# Fitting a minibinder to a strand edge and a greasy helix on TonB

An exposed β-strand offers backbone hydrogen bonds that demand precise alignment, while exposed hydrophobic side chains call for a cover of matching shape. A binder to this site must supply both from one small fold. The target is the energy transducer TonB from a Candidatus Rokubacteria bacterium, and the binder is a 94-residue minibinder. None of these binders was made or tested, so every structure and outcome here is a prediction.

Target sequence: MALAKPRVDLPPSLQGGVGGDRPGGGGGLRGGRGGIEGEPVPLDTTDPRYTDYFEKIRRQIKENWIYPREAGERGIGGQLVIEFAIRKDGWLQFVDLKRSSGVPILDQYALNALKLAQPFPPVPDSVAKRTLGIAGIFTYQIVDSSLLNQFLR

Starting binder: GDSVSNENKIFLEYLDKVEELLEKYAKKLYDPKLEYIVKKIKKFKKKFKKIYNEYKSKGYSNKEIKKIIKEKLIDELYELRGLLKGLVIPDISN

The predicted pose of the binder on its target:
């Protein structure tokens, strides 16, 4: 897996439309800001149409996901929601932090894991005909050590 | 019975909860580091219970037993502290 992945860029016809951040080319896709059709599918869905493909996606993201040690030493965990879209060729069309964990470094590390996981396997036609929108819940589960420290005192 | 404020039993209950949590994630994530920590907790709990039961049967108070456990298992307690300090488990769509 190459560490120096291409940035998530739209095809030229969509260059200004994703996230609405490029006015000069922004009107590429009608009605769908960000170029996604339909509602995002939860990454933990049990719908068999998605489950095989989504397992591969979760695994690839986890391979790139690390936890900042300093946050763990401070007992800082959290949960965030990332909405993203995967093109048919496996590259991300956009990434949107829909709900922050409230802790910027935790958000940054989760977003980086997603971006570094590119490219994903190509999206099968049985899963989606074009770009596939996904919503994922990313959780940093803290293991409490407070009673151990108290016992030692 | 045992008093509600029995620090030794409260600590054992805490270790049970940590063990259960880590065992869940060790299986879910196939993580050998978490499996190692679970084994260490299980071994420590066995030693802890043995000392607790022995000295309880000899009539020692809960405070005295805590001191004895800390003296006999201090190295293991520091090891567990090191293993659990800052431990965080990243998971998707939990």

In the starting model, binder residues 87–93 run alongside target residues 137–143, pairing backbone to backbone. The binder's first and third helices gather around the target's Leu147, Leu148, Phe151 and Leu152. Each mutant is built from, and compared with, the best design so far, called the parent sequence. Mutations always refer to the binder.

## 1. Ser3Asn and Ser93Asn

With Ser3Asn and Ser93Asn, the mutant ranks about level with the parent sequence. Binder position 3 lies in a loop and has no lasting target contact as either residue. On the binder's strand, Asn93 keeps the serine's contact with target Asp44 and its backbone pairing with Ile137. It also reaches the target's Leu43 and Gly136 and adds a hydrogen bond to the Ile137 backbone. These extras bring no clear gain, and neither mutation is kept.

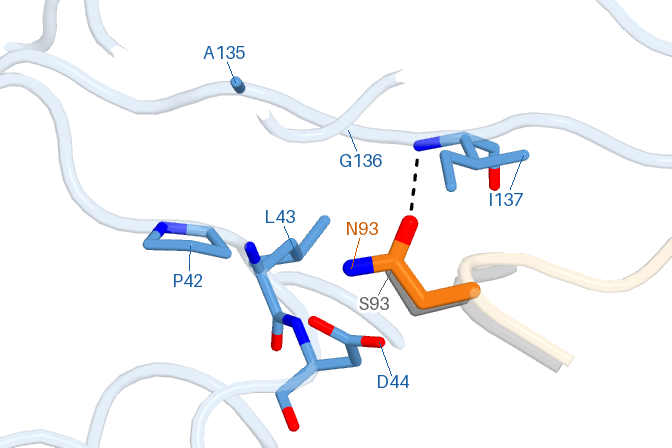
Ser93Asn near Leu43, Asp44, Gly136 and Ile137, with the old side chain gray, the new one orange and target residues blue. Only one of the repeated predictions is pictured each time, with dashes for its possible hydrogen bonds; a bond that most other predictions lack is treated as absent in the text.

## 2. Leu84Ala and Ile89Leu

The pair Leu84Ala and Ile89Leu ranks worse. Leu84, in the third helix, only grazes the target, as does alanine. Leu89 preserves the strand's backbone bond to target Gln141 and its contact with Val143. However, the binder's Leu22 and Tyr25 lose touch with Val143 and Gln141 respectively. Altered packing may shift the first helix, though either mutation could be responsible.

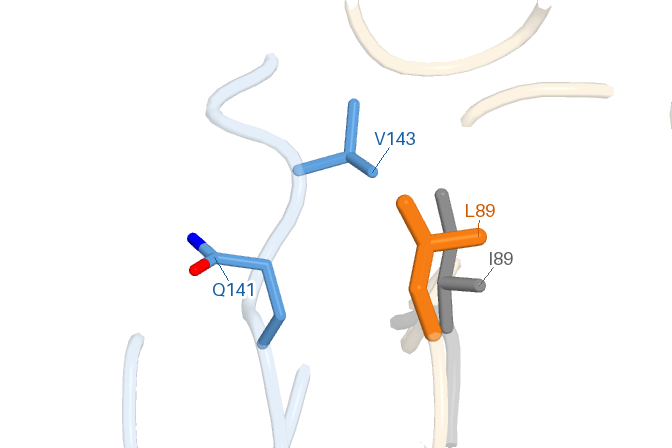
Ile89Leu beside the target's Gln141 and Val143.

## 3. Ile69Asp

Ile69Asp ranks far worse. In the third helix, Ile69 rests against the target's Phe151, whereas aspartate hardly reaches it. The binder's Lys66 and Lys70 also let go of the ring, and new contacts with target Leu148 and Asn149 do not compensate. A carboxylate is costly to strip of water, which probably makes it a poor neighbor for this aromatic surface.

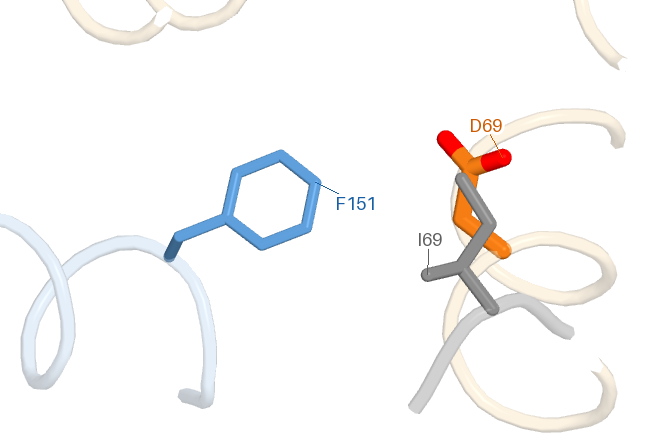
Ile69Asp next to the target's Phe151.

## 4. Phe11Leu and Leu29His

Together, Phe11Leu and Leu29His rank better. Both sit in the first helix. Leu11 retains the target's Leu148 and Phe151 but gives up Leu147, which binder Ile10 now touches. His29 lies against target Lys62 as leucine did, while offering a polar ring that can accept a hydrogen bond. This comparison alone cannot divide the credit, and both mutations enter the parent sequence.

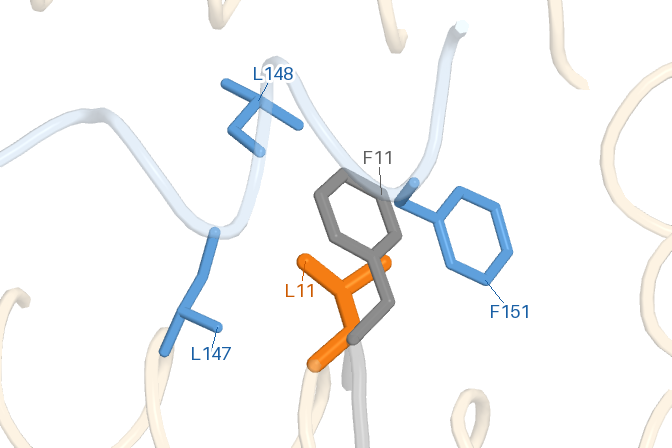
Phe11Leu among the target's Leu147, Leu148 and Phe151.

## 5. Ile92Pro

Placing Ile92Pro in the binder's strand gives a worse rank. Proline still meets the target's Arg58, Ile61, Trp65 and Phe138, but loses Leu43. Next door, binder Ser93 loses both its contact with target Asp44 and its backbone bond to Ile137. Proline's ring restricts the backbone and leaves it without an amide hydrogen, so disturbed strand pairing is a likely cause.

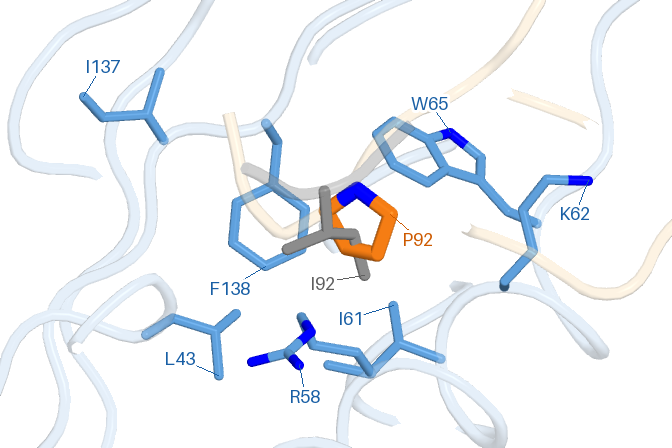
Ile92Pro surrounded by the target's Leu43, Arg58, Ile61, Trp65 and Phe138.

## 6. Leu80Pro and Ile92Val

This mutant, carrying Leu80Pro and Ile92Val, ranks worse. Binder position 80 only brushes target Leu148 before and after, but it lies within the third helix, where proline interrupts backbone hydrogen bonding. The shorter Val92 drops the target's Leu43 and Trp65. Helix strain and a less well filled pocket are both plausible costs.

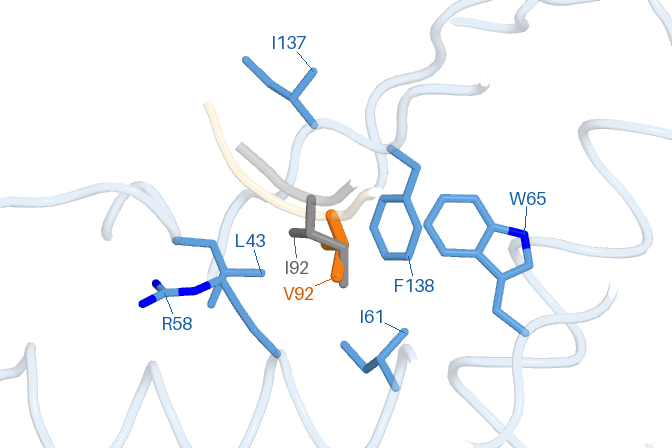
Ile92Val with the target's Leu43, Arg58, Ile61, Trp65 and Phe138.

## 7. Leu11Phe

The reversal Leu11Phe leaves the rank essentially unchanged. Phenylalanine regains target Leu147, while the binder's Ile10 and Val18 lose their contacts with Leu147 and Val143. Either hydrophobic residue seems to serve here, which points to His29 as the main source of the gain in mutant 4. The parent sequence keeps Leu11.

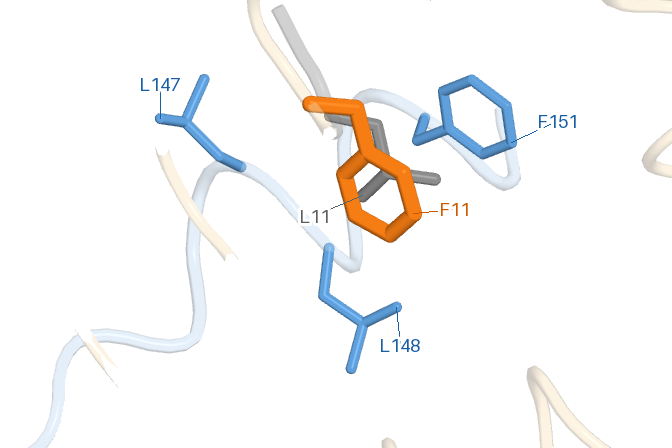
Leu11Phe facing the target's Leu147, Leu148 and Phe151.

## 8. Tyr25Asn

A worse rank follows Tyr25Asn. Tyrosine extends from the first helix to lie against target Gln141, which the smaller asparagine scarcely touches. Binder Leu21 loses Gln141 too, and contacts gained elsewhere do not make up the difference. Although glutamine is polar, it appears to benefit more from a broad cover than from a short amide partner.

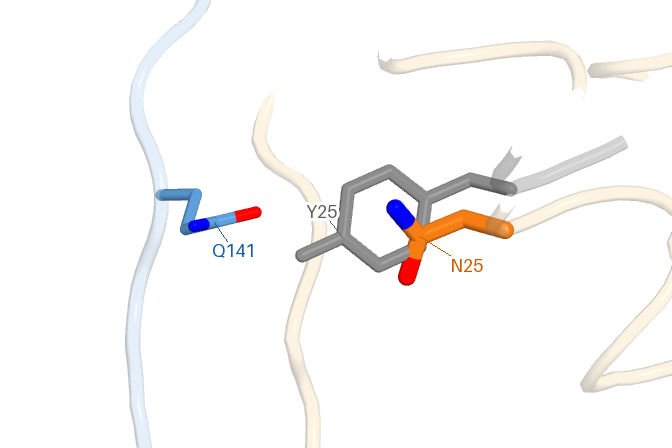
Tyr25Asn beside the target's Gln141.

## 9. Lys66Leu and Leu87Tyr

Combining Lys66Leu with Leu87Tyr ranks worse. Leu66, in the third helix, touches target Phe151 as lysine did. Tyr87, in the loop before the strand, keeps both the packing and the backbone bond with target Val143. The changes lie elsewhere: binder Ile69 leaves Phe151, binder Leu11 leaves Leu148, and binder Lys33 comes near the target's like-charged Arg69. These shifts may contribute, but neither mutation is isolated.

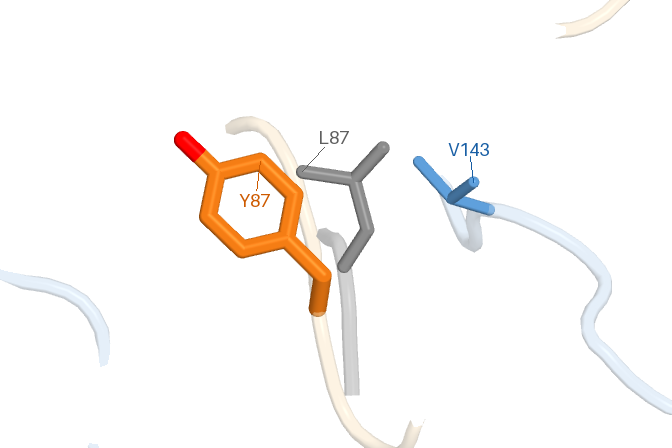
Leu87Tyr next to the target's Val143.

## 10. Tyr14Lys

Tyr14Lys ranks worse than the parent sequence. From the first helix, tyrosine lies against the target's Asp144 and Leu147 and hydrogen-bonds to the Asp144 backbone. Lysine retains only Leu147. A positive charge might look attractive near aspartate, but no salt bridge forms in the model. The rigid ring is probably better at holding a hydrogen-bonding group in place.

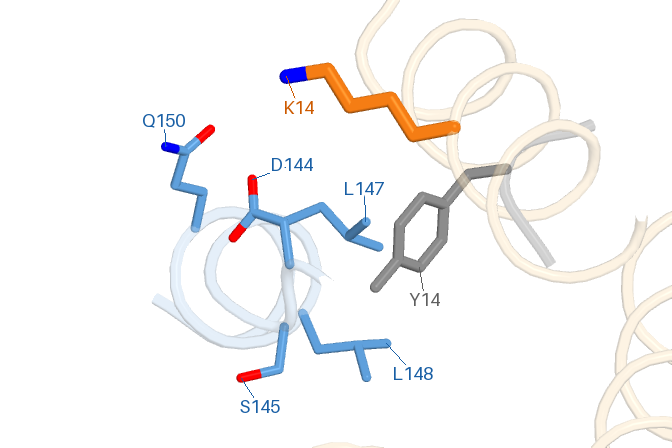
Tyr14Lys near the target's Asp144 and Leu147.

## 11. Ile92Val

On its own, Ile92Val ranks about the same and is not adopted. Valine keeps the target's Arg58 and Phe138 while losing Leu43, Ile61 and Trp65. Like isoleucine, it is β-branched and well suited to a strand, so backbone shape may matter more here than a completely filled pocket. The result also makes Pro80 the likelier cause of the decline in mutant 6.

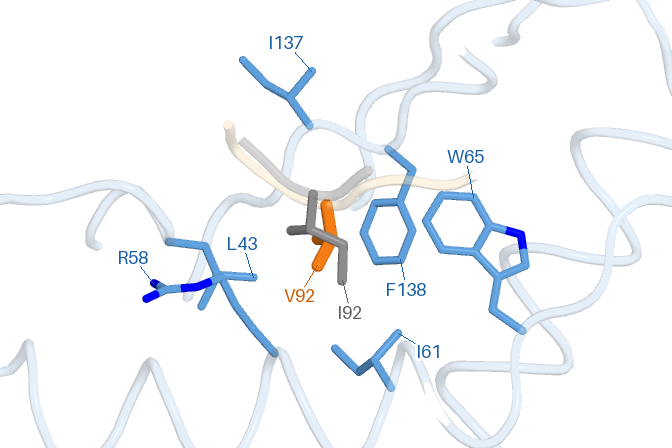
Ile92Val near the target's Arg58, Ile61, Trp65 and Phe138.

## 12. Lys66Leu and Pro90Asn

The rank holds roughly steady with Lys66Leu and Pro90Asn, and neither is retained. In the strand, Asn90 keeps proline's contact with target Trp65, bonds to its backbone and reaches Tyr140. Leu66 still touches target Phe151, but binder Ile69 again loses that ring. Gains and losses may cancel. Alternatively, Leu66 may be harmless, which would implicate Tyr87 in mutant 9.

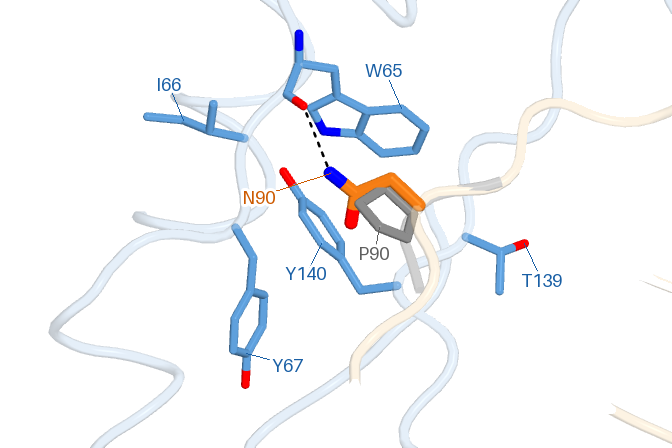
Pro90Asn beside the target's Trp65 and Tyr140.

## 13. Ile89Val

With Ile89Val, the design ranks far worse. The strand's backbone bond to target Gln141 survives, but binder Tyr25 loses Gln141 and binder Ser93 loses Asp44. The Tyr25 contact also vanished in the mutant containing Leu89, so isoleucine's exact shape may help position the first helix against the strand. Even so, the contacts do not fully explain so large a drop.

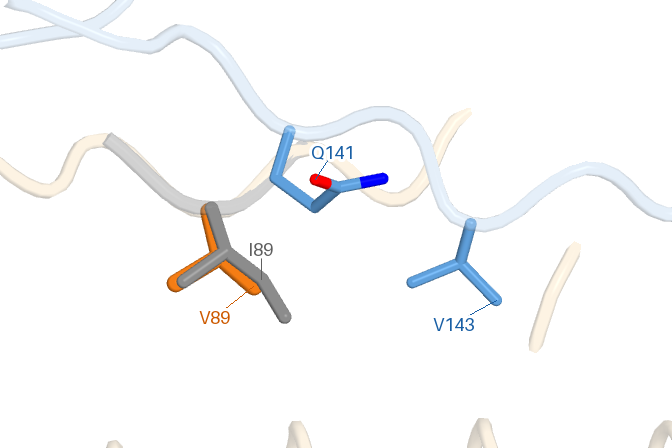
Ile89Val alongside the target's Gln141 and Val143.

## 14. Pro90Phe

Pro90Phe ranks better and joins the parent sequence. Proline touches only the target's Trp65, whereas phenylalanine spreads across Trp65, Ile66, Tyr67 and Tyr140. Binder Ile89 also settles against target Gln141. Replacing proline frees the backbone, but asparagine did that too, without a net gain in its double mutant. The likelier benefit is a large nonpolar ring covering an aromatic patch.

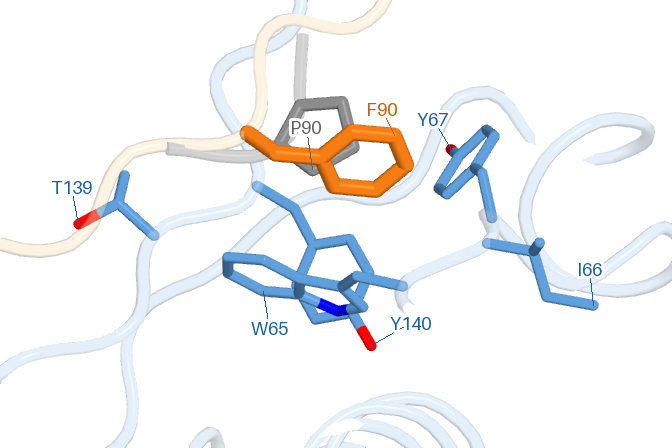
Pro90Phe among the target's Trp65, Ile66, Tyr67 and Tyr140.

## 15. Leu77Trp and Val88Tyr

The mutant bearing Leu77Trp and Val88Tyr ranks far worse. In the third helix, Trp77 keeps the target's Phe151 and Leu152 and adds packing and a hydrogen bond at Leu148. In the strand, Tyr88 holds only target Tyr67, losing valine's contacts with Tyr140 and Ile142. The binder's Leu11, Lys66 and Arg81 each lose a contact with the target's hydrophobic helix. Either large ring could be crowding a space that suits a smaller residue.

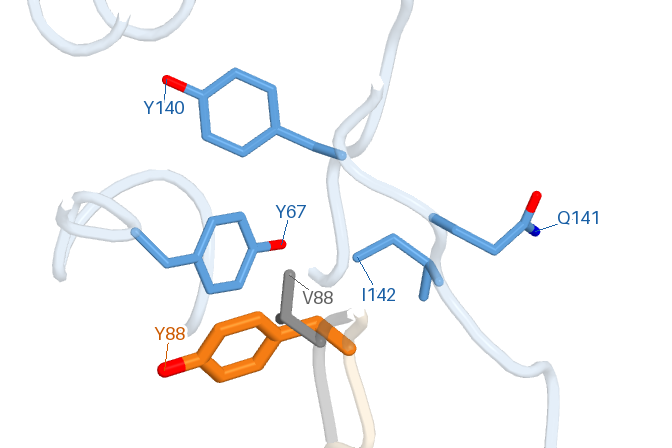
Val88Tyr near the target's Tyr67, Tyr140 and Ile142.

## 16. Leu83Tyr and Lys85Asp

Leu83Tyr with Lys85Asp ranks much like the parent sequence, which stays in place. Position 83, in the third helix, remains without a stable target contact. In the following loop, Asp85 gains a hydrogen bond to target Ser145 that lysine lacked. Meanwhile, binder His29 loses a hydrogen bond to target Lys62, and the binder's Val88 and Ile89 lose some packing. The new bond may simply offset these losses.

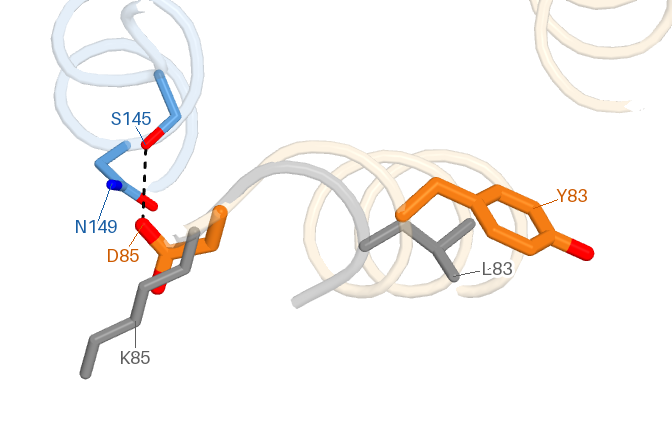
Lys85Asp and Leu83Tyr with the target's Ser145 and Asn149.

## 17. Lys70Tyr and Leu84Met

Introducing Lys70Tyr and Leu84Met into the third helix gives a worse rank. Lys70 lies along the target's Phe151 and Leu152 and hydrogen-bonds to the backbones of Leu152 and Arg153. Tyrosine keeps only the packing on Leu152, while Met84 makes firmer contact with target Val143 than leucine did. Losing the lysine's bonds is the more evident cost, though the mutations are not separated.

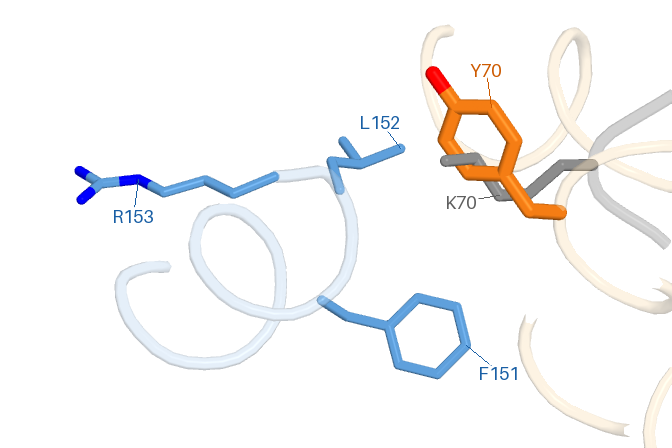
Lys70Tyr beside the target's Phe151, Leu152 and Arg153.

## 18. Ser5Tyr

Ser5Tyr makes no real difference to the rank and is not kept. Neither residue forms a persistent target contact from this loop near the binder's N-terminus, so the added ring presumably has nothing to cover.

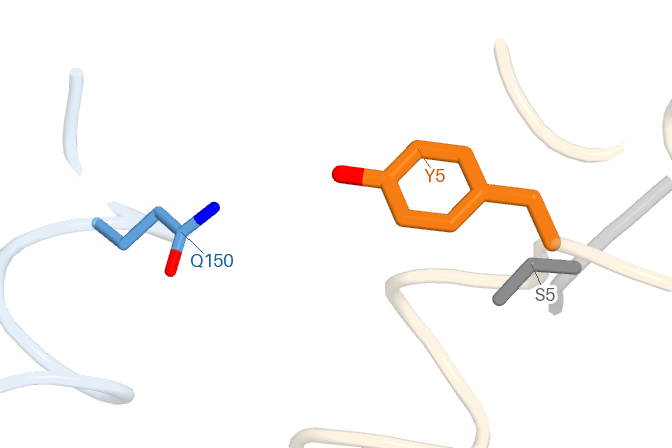
Ser5Tyr with the target's Gln150.

## What this site asks of a binder

The best design is mutant 14, which carries Phe11Leu, Leu29His and Pro90Phe. It ranks far better than the starting binder, and its interface is predicted with confidence.

Final binder: GDSVSNENKILLEYLDKVEELLEKYAKKHYDPKLEYIVKKIKKFKKKFKKIYNEYKSKGYSNKEIKKIIKEKLIDELYELRGLLKGLVIFDISN

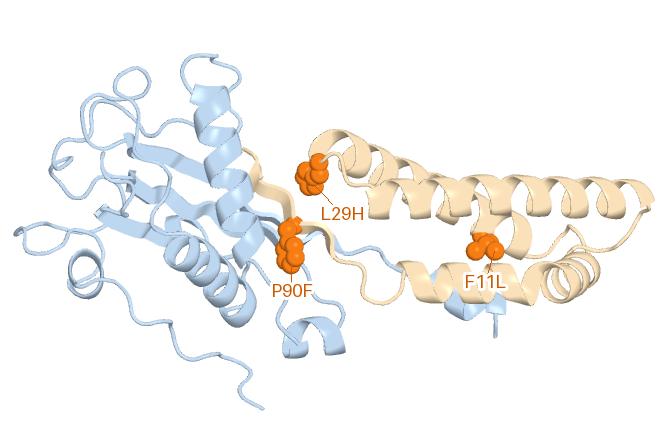
The final complex, with the target pale blue, the binder pale orange and side chains that differ from the start as orange spheres.

Along the target's strand, the predictions favor unbroken backbone pairing with Ile137, Thr139, Gln141 and Val143. The binder does best with isoleucine at 89, an aromatic ring at 90 over the target's Trp65 and Tyr140, and a β-branched residue at 92. Compact valine looks the safer choice at 88.

Around the target's Leu148, Phe151 and Leu152, they favor a hydrophobic cover from binder Ile69, Leu77 and either leucine or phenylalanine at 11. At the rim, the preferred binder residues combine packing with polar chemistry: Tyr14 at target Asp144, Tyr25 over Gln141, Lys70 at the target's C-terminus, and probably His29 by Lys62.

The predictions argue against a carboxylate at binder position 69, proline at 92 or within the third helix, a shorter side chain at 25 or 89, and enlarging 77 and 88 together. They also give little reason to add a contact for its own sake, since extra hydrogen bonds at the margins bring no clear gain in these mutants.